The target is a TPR end-of-group domain-containing protein from Ralstonia, possibly a single domain of it, with the sequence: MFDDAIAEMQTAVTLSGRSTEALTGLAQTYAAADMRAAMQQIVDALENTSEKHYVHPYNMARVFGSLGDQEQTFGWLEKAYDEHSPDFIELRTEPTFDSVRSDPRFSALLSRVGFNQI

The starting design is a 63-residue minibinder: SSYSAAEEFILELLVQFDAENIYKIVKKHMKKGIFSDEFKIELKKLAKENPGHKVLKRLAKLI

Predicted starting complex, target first:
Amino acid sequence: MFDDAIAEMQTAVTLSGRSTEALTGLAQTYAAADMRAAMQQIVDALENTSEKHYVHPYNMARVFGSLGDQEQTFGWLEKAYDEHSPDFIELRTEPTFDSVRSDPRFSALLSRVGFNQI
Amino acid sequence: SSYSAAEEFILELLVQFDAENIYKIVKKHMKKGIFSDEFKIELKKLAKENPGHKVLKRLAKLI
């Protein structure tokens, strides 16, 4: 998905005559992709230790939500749900999940935790 | 705070976990310039507040 976004932004830069807006968008896309790679490398490093207490599923979901990574976001949200995280009281309003609110899995999760039943 | 949720999480991990593999990952990505000035300021502050922490000290010297 990021490779496709990079290609689209490179095309936009070319078609726009290298506008400041297009160049800024390309730089932001590259920065987001590299931050996601860094986070994945850190998660992999943590999984290779016995110190699992450093990984909080709800907070990991917030991190990947802020990075626009829908699959990682829902993977971590399901783990937080299975662990009965008290942080779910904030799920509906948490801004880091703005990138995934339109995904049917988000409204399904809200229903499972009781927000949509009110 | 001006730094992102990902940067906040990394700072928390660095404080809690003084490990060479985390140092190498953070160092590599600091060389690529993805971390904000606010992140670097907080990293230096944490290194001063935790003088026995090897990874924080080494990362702060790279800034």

The site is largely helical. The binder's first helix lies against a nonpolar surface formed by target Met35, Met39, Ile42, Leu46, Met60 and Val63, and reaches a loop bearing Glu51 and Tyr54. Its second helix and the following loop cover the target's stretch from Asp34 to Ile42. All structures and binding changes described here are computed, not measured. Each trial mutates the incumbent, the best binder so far.

Trial 1 is p.Glu7Lys + p.Lys32Arg. Binder Glu7 rests against target Met35, while Lys32 grazes target Asp34. Predicted association is strongly disfavored relative to the incumbent. No reliable pose emerges, so the charge reversal and the conservative exchange cannot be judged separately.

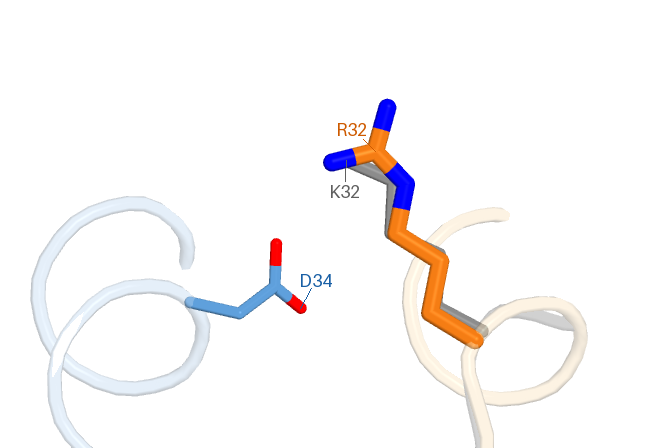
The p.Lys32Arg mutation near target Asp34, overlaid on the earlier pose, with the old side chain gray, the new one orange and target residues blue. Each close-up shows one of several predicted models, with close polar atoms joined by dashes; the text counts only contacts that most of the models share.

Trial 2 is p.Phe9Val + p.Leu13Ile. In the first helix, Phe9 lies on target Met39, Met60 and Val63, and Leu13 on target Leu46. This binder should bind far more avidly, and it becomes the incumbent. Val9 meets target Asn59 and Val63, while Ile13 spans target Ile42 and Leu46. Compact, branched side chains may let the helix settle more closely, though neither mutation is tested alone.

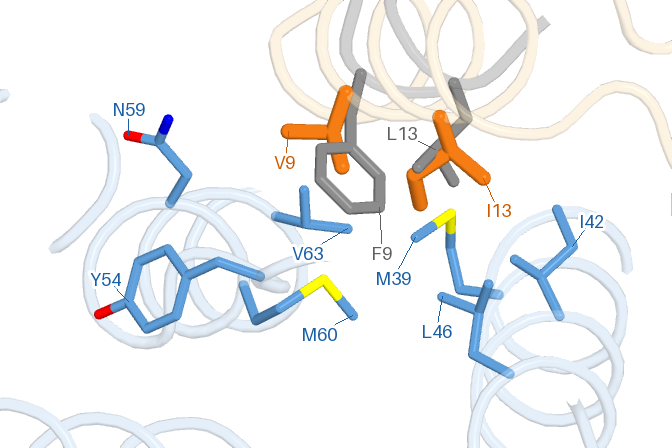
The p.Phe9Val + p.Leu13Ile mutations beside target Met39, Ile42, Leu46, Asn59 and Val63.

Trial 3 is p.Ile25Phe + p.Lys32Tyr. In the second helix, Ile25 sits against target Gln41 and Ile42, and Lys32 now forms a salt bridge with target Asp34. Engagement will likely be severely impaired. The model cannot place the variant with confidence. Phenylalanine may be too bulky, and tyrosine cannot supply the bridge's positive charge.

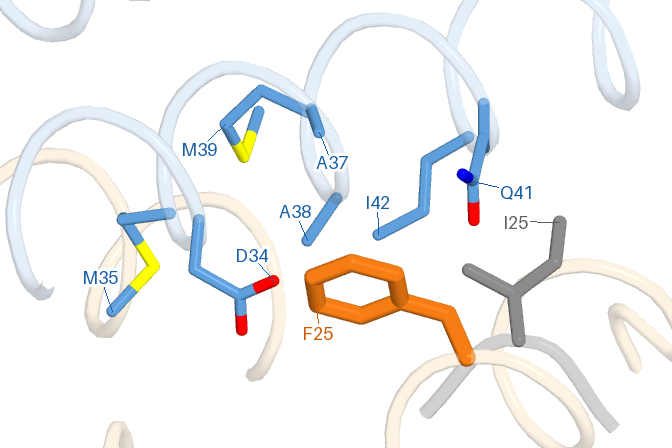
The p.Ile25Phe mutation near target Ala38, Gln41 and Ile42, overlaid on the earlier pose.

Trial 4, p.Ile25Lys + p.Phe35Tyr, replaces the same isoleucine and a loop phenylalanine that leans on target Met35. The pair greatly compromises predicted affinity. The pose is uncertain, but both mutations bring polar groups to largely nonpolar contacts, where shedding water may be costly.

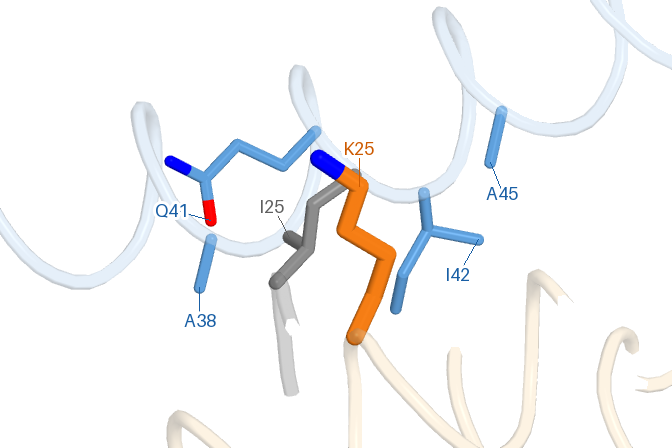
The p.Ile25Lys mutation beside target Ala38, Gln41, Ile42 and Ala45.

Trial 5 is p.Ala6Glu + p.Ile34Val. Binder Ala6 touches target Met35, and binder Ile34 covers target Asp34 and Met35. Modelled association is heavily disfavored, with no dependable pose. Glutamate may crowd the methionine with a charge, while valine offers it less surface.

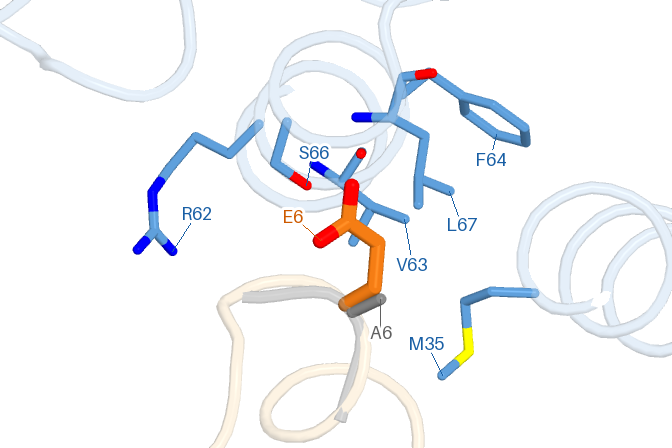
The p.Ala6Glu mutation near target Met35, Val63 and Ser66, overlaid on the earlier pose.

Trial 6, p.Ile25Tyr + p.Val26Thr, alters the binder's contact with target Gln41 and Ile42, along with a valine that just brushes Ile42. The variant should bind much less avidly than the incumbent. Its placement is unresolved. Aromatic and charged replacements have now both fared poorly at position 25, suggesting a need for an aliphatic side chain, although each comes with another mutation.

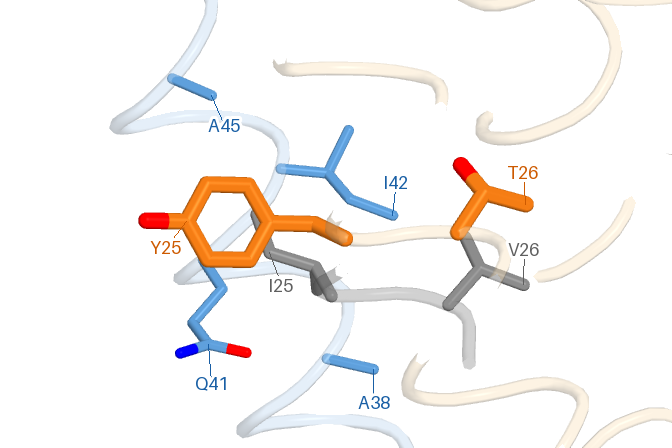
The p.Ile25Tyr + p.Val26Thr mutations beside target Ala38, Gln41, Ile42 and Ala45.

Trial 7 is p.Ala6Arg + p.Ile25Lys, replacing the alanine on target Met35 and the isoleucine on target Gln41 and Ile42. Engagement is expected to be sharply impaired. Arg6 reaches target Met35, Met39 and Ser66, hydrogen bonding to the Ser66 backbone, while Lys25 keeps Gln41 but loses Ile42. Elsewhere, binder Val9 trades target Asn59 for Arg62, binder Glu12 forms a salt bridge with Arg62, and binder Asn21 bonds to the backbone of target Ala45. These new polar contacts apparently cannot offset placing charges against a nonpolar surface.

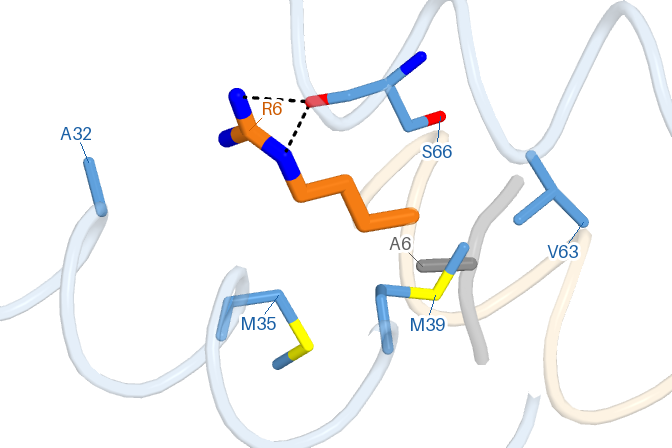
The p.Ala6Arg mutation beside target Met35, Met39, Val63 and Ser66.

Trial 8 is p.Ala6Arg + p.Glu12Ala + p.Ile34Arg. Binder Ala6 and Ile34 both contact target Met35, Ile34 also meets target Asp34, and Glu12 skims target Asn59. Computed affinity falls steeply. No convincing pose is found, perhaps because the methionine's nonpolar neighbors have become large and charged.

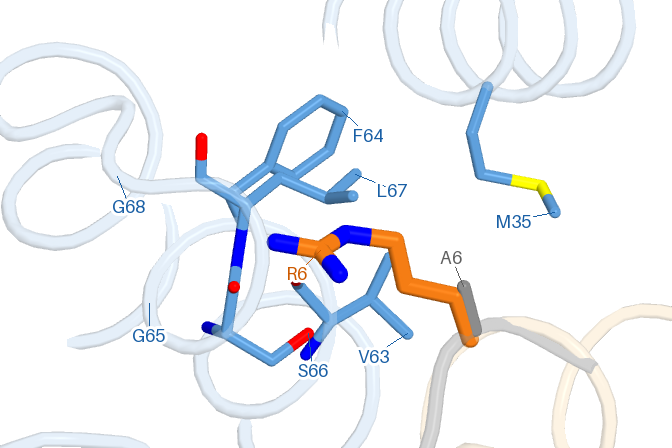
The p.Ala6Arg mutation near target Met35, Val63 and Ser66, overlaid on the earlier pose.

Trial 9 is p.His29Asp + p.Lys32Ala. Binder His29 lies on target Ala38 and hydrogen bonds to target Gln41, while Lys32 pairs with target Asp34. Predicted association is disfavored relative to the incumbent. Asp29 only grazes Ala38 and Gln41, and Ala32 makes no lasting contact. Losing the hydrogen bond and salt bridge probably matters, as may adding negative charge near Asp34.

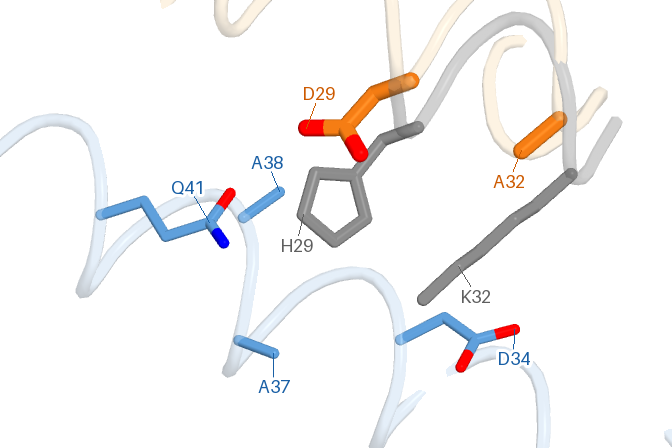
The p.His29Asp + p.Lys32Ala mutations beside target Asp34, Ala38 and Gln41.

Trial 10 is p.Ala5Pro + p.Ile34Leu. Binder Ala5 lightly touches target Arg62, Val63, Ser66 and Thr96, and Ile34 covers target Asp34 and Met35. This variant should bind more avidly, and both mutations are carried forward. Pro5 packs against Ser66 and Thr96, while Leu34 keeps its predecessor's partners. Proline is often tolerated at the start of a helix and may fill this edge better, though leucine could also contribute.

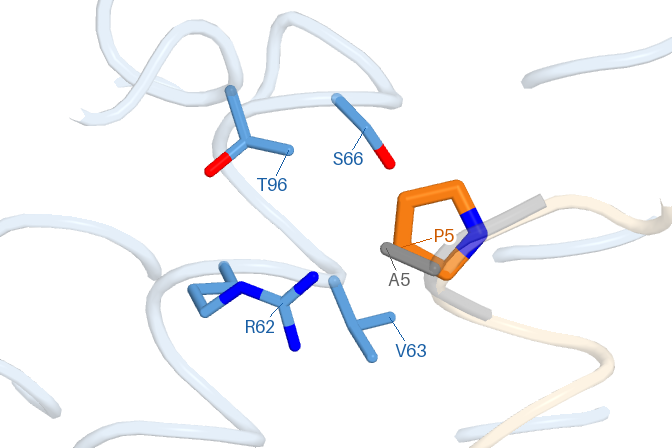
The p.Ala5Pro mutation beside target Arg62, Val63, Ser66 and Thr96.

Trial 11 is p.Ala6Ser + p.Glu8Met + p.Ile10Glu. Binder Ala6 now nestles among target Met35, Met39 and Val63, Glu8 forms a salt bridge with target Arg62, and Ile10 rests on target Met39 and Ile42. Engagement will likely be greatly impaired. No pose is trustworthy, but the mutations remove a charge pair and put polar groups on the hydrophobic face, either of which could be responsible.

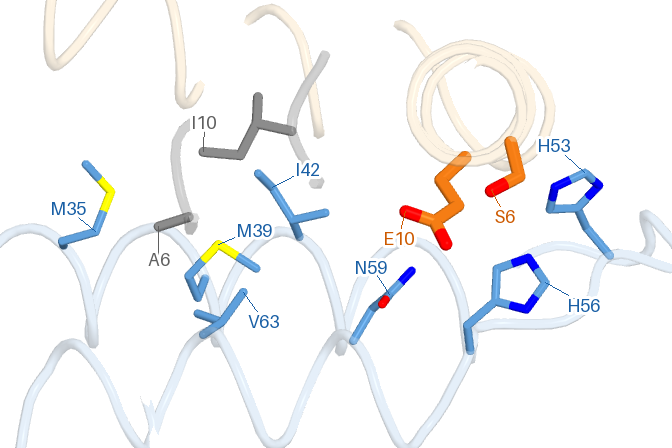
The p.Ile10Glu + p.Ala6Ser mutations near target Met35, Met39, Ile42 and Val63, overlaid on the earlier pose.

Trial 12 is p.Pro5Ser + p.Phe17Tyr + p.Leu34Trp. Binder Pro5 contacts target Ser66 and Thr96, Phe17 meets target Leu46 and His53, and Leu34 covers target Asp34 and Met35. The combination severely compromises predicted affinity. With the pose undetermined, the lost proline, the added hydroxyl and the bulky indole all remain possible causes.

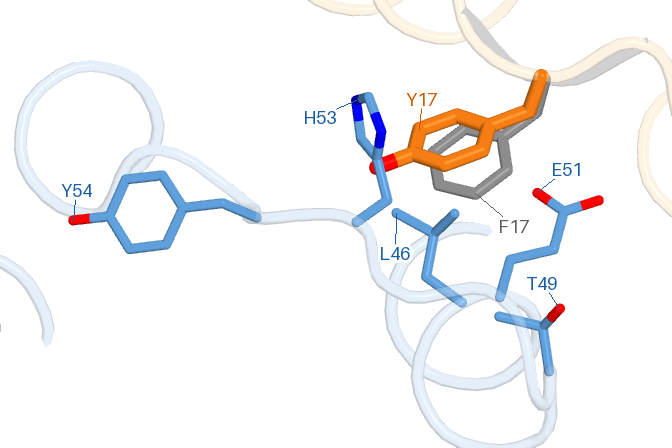
The p.Phe17Tyr mutation near target Leu46, Glu51 and His53, overlaid on the earlier pose.

Trial 13 is p.Glu7Phe + p.Gln16Lys + p.Leu34Pro. Binder Glu7 brushes target Met35, Gln16 has no persistent partner, and Leu34 lies on target Asp34 and Met35. Association is strongly disfavored in the model, which finds no secure placement. Proline may distort the loop and uncover Met35, but its effect is not isolated.

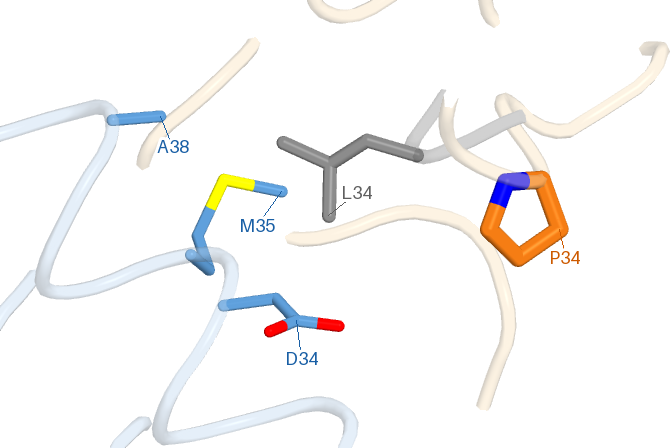
The p.Leu34Pro mutation near target Asp34, Met35 and Ala38, overlaid on the earlier pose.

Trial 14 is p.Asn21Ser + p.His29Arg + p.Ile63Val. Binder Asn21 skims target Ala45, His29 contacts target Ala38 and hydrogen bonds to target Gln41, and Ile63 has no stable contact. The variant should bind more avidly, and it becomes the incumbent. Arg29 keeps the histidine's interactions and adds a salt bridge to target Asp34, while binder Ser21 and Val63 leave their local contacts unchanged. Binder Pro5, Val9 and Ile22 also gain packing against target Val63, Met39 and Ile42, respectively. The new charge pair is a plausible explanation, consistent with the aspartate of trial 9, although the mutations are not separated.

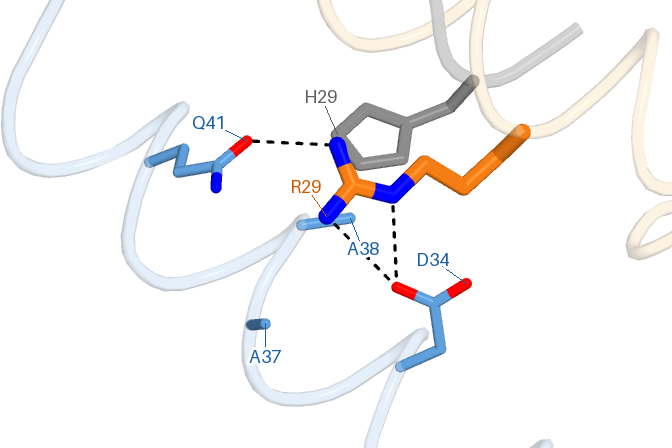
The p.His29Arg mutation beside target Asp34, Ala38 and Gln41.

Trial 15 is p.Glu12Ser + p.Gln16Glu. Binder Glu12 grazes target Asn59, and Gln16 now hydrogen bonds to the backbone of target Tyr54. Engagement is expected to be badly impaired. No reliable pose results. Glutamate lacks glutamine's side-chain hydrogen bond donor, which may cost the backbone contact.

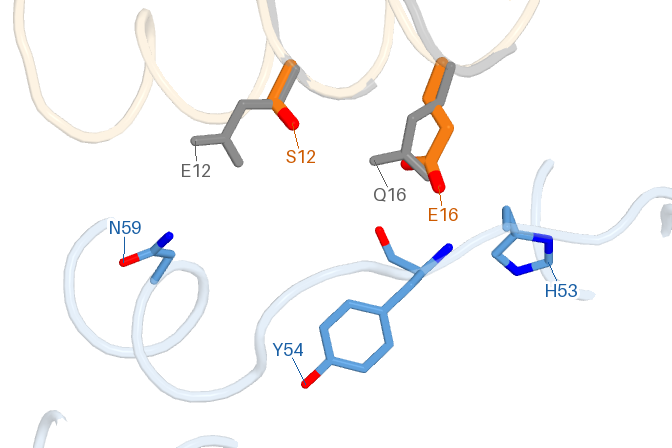
The p.Gln16Glu + p.Glu12Ser mutations near target His53, Tyr54 and Asn59, overlaid on the earlier pose.

Trial 16 is p.Tyr3Leu + p.Asp18Pro, at binder loop positions that make no sustained contact with the target. The pair greatly compromises predicted affinity and leaves the pose uncertain. The contacts do not explain this, though an effect on the binder's own fold is possible.

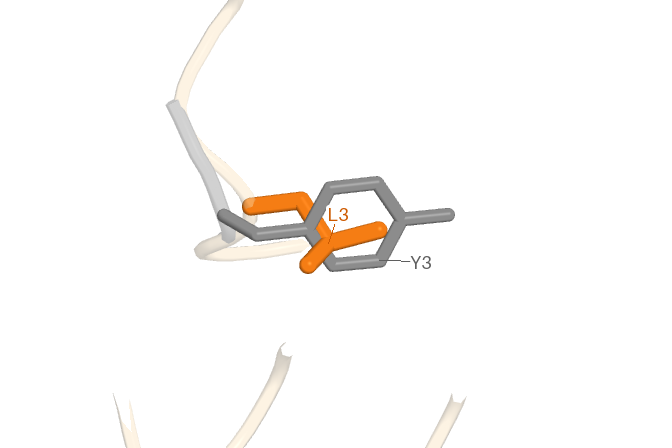
The p.Tyr3Leu mutation, overlaid on the earlier pose, with no target residue close enough to be drawn.

The best design is that of trial 14, carrying p.Ala5Pro + p.Phe9Val + p.Leu13Ile + p.Asn21Ser + p.His29Arg + p.Ile34Leu + p.Ile63Val. Its interface is confidently modelled, and it is predicted to bind far better than the starting design. Its sequence is: SSYSPAEEVILEILVQFDAESIYKIVKKRMKKGLFSDEFKIELKKLAKENPGHKVLKRLAKLV

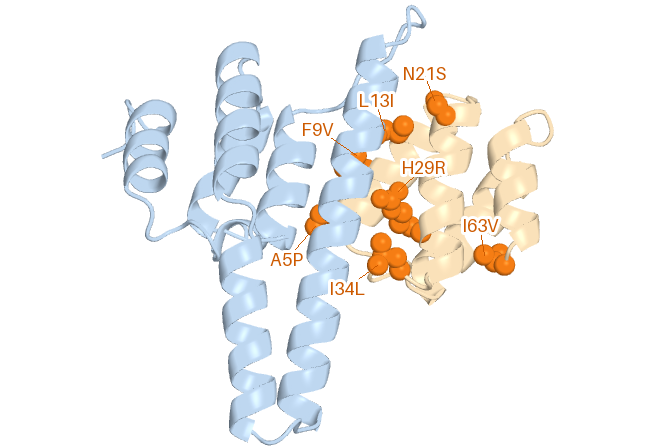
The whole final complex, with the target pale blue, the binder pale orange and side chains that differ from the start as orange spheres.

The predictions favor a nonpolar core of modestly sized side chains. Binder Val9, Ile10, Ile13, Ile22 and Ile25 together cover target Met39, Ile42, Leu46 and Val63. Binder Ala6, Leu34 and Phe35 surround target Met35, while Pro5 and Phe17 pack at either end of the first helix. At the rim, the predictions favor complementary polar groups: binder Arg29 and Lys32 for target Asp34, Arg29 also for target Gln41, binder Glu8 for target Arg62, and binder Gln16 for the backbone of target Tyr54.

Since every trial combines mutations, the cautions are inferences. The predictions argue against polar or charged residues at binder positions 6 and 10, aromatic or charged ones at 25, and acidic ones at 16 or 29. They also discourage a phenylalanine at 9, and departures from leucine or isoleucine at 34.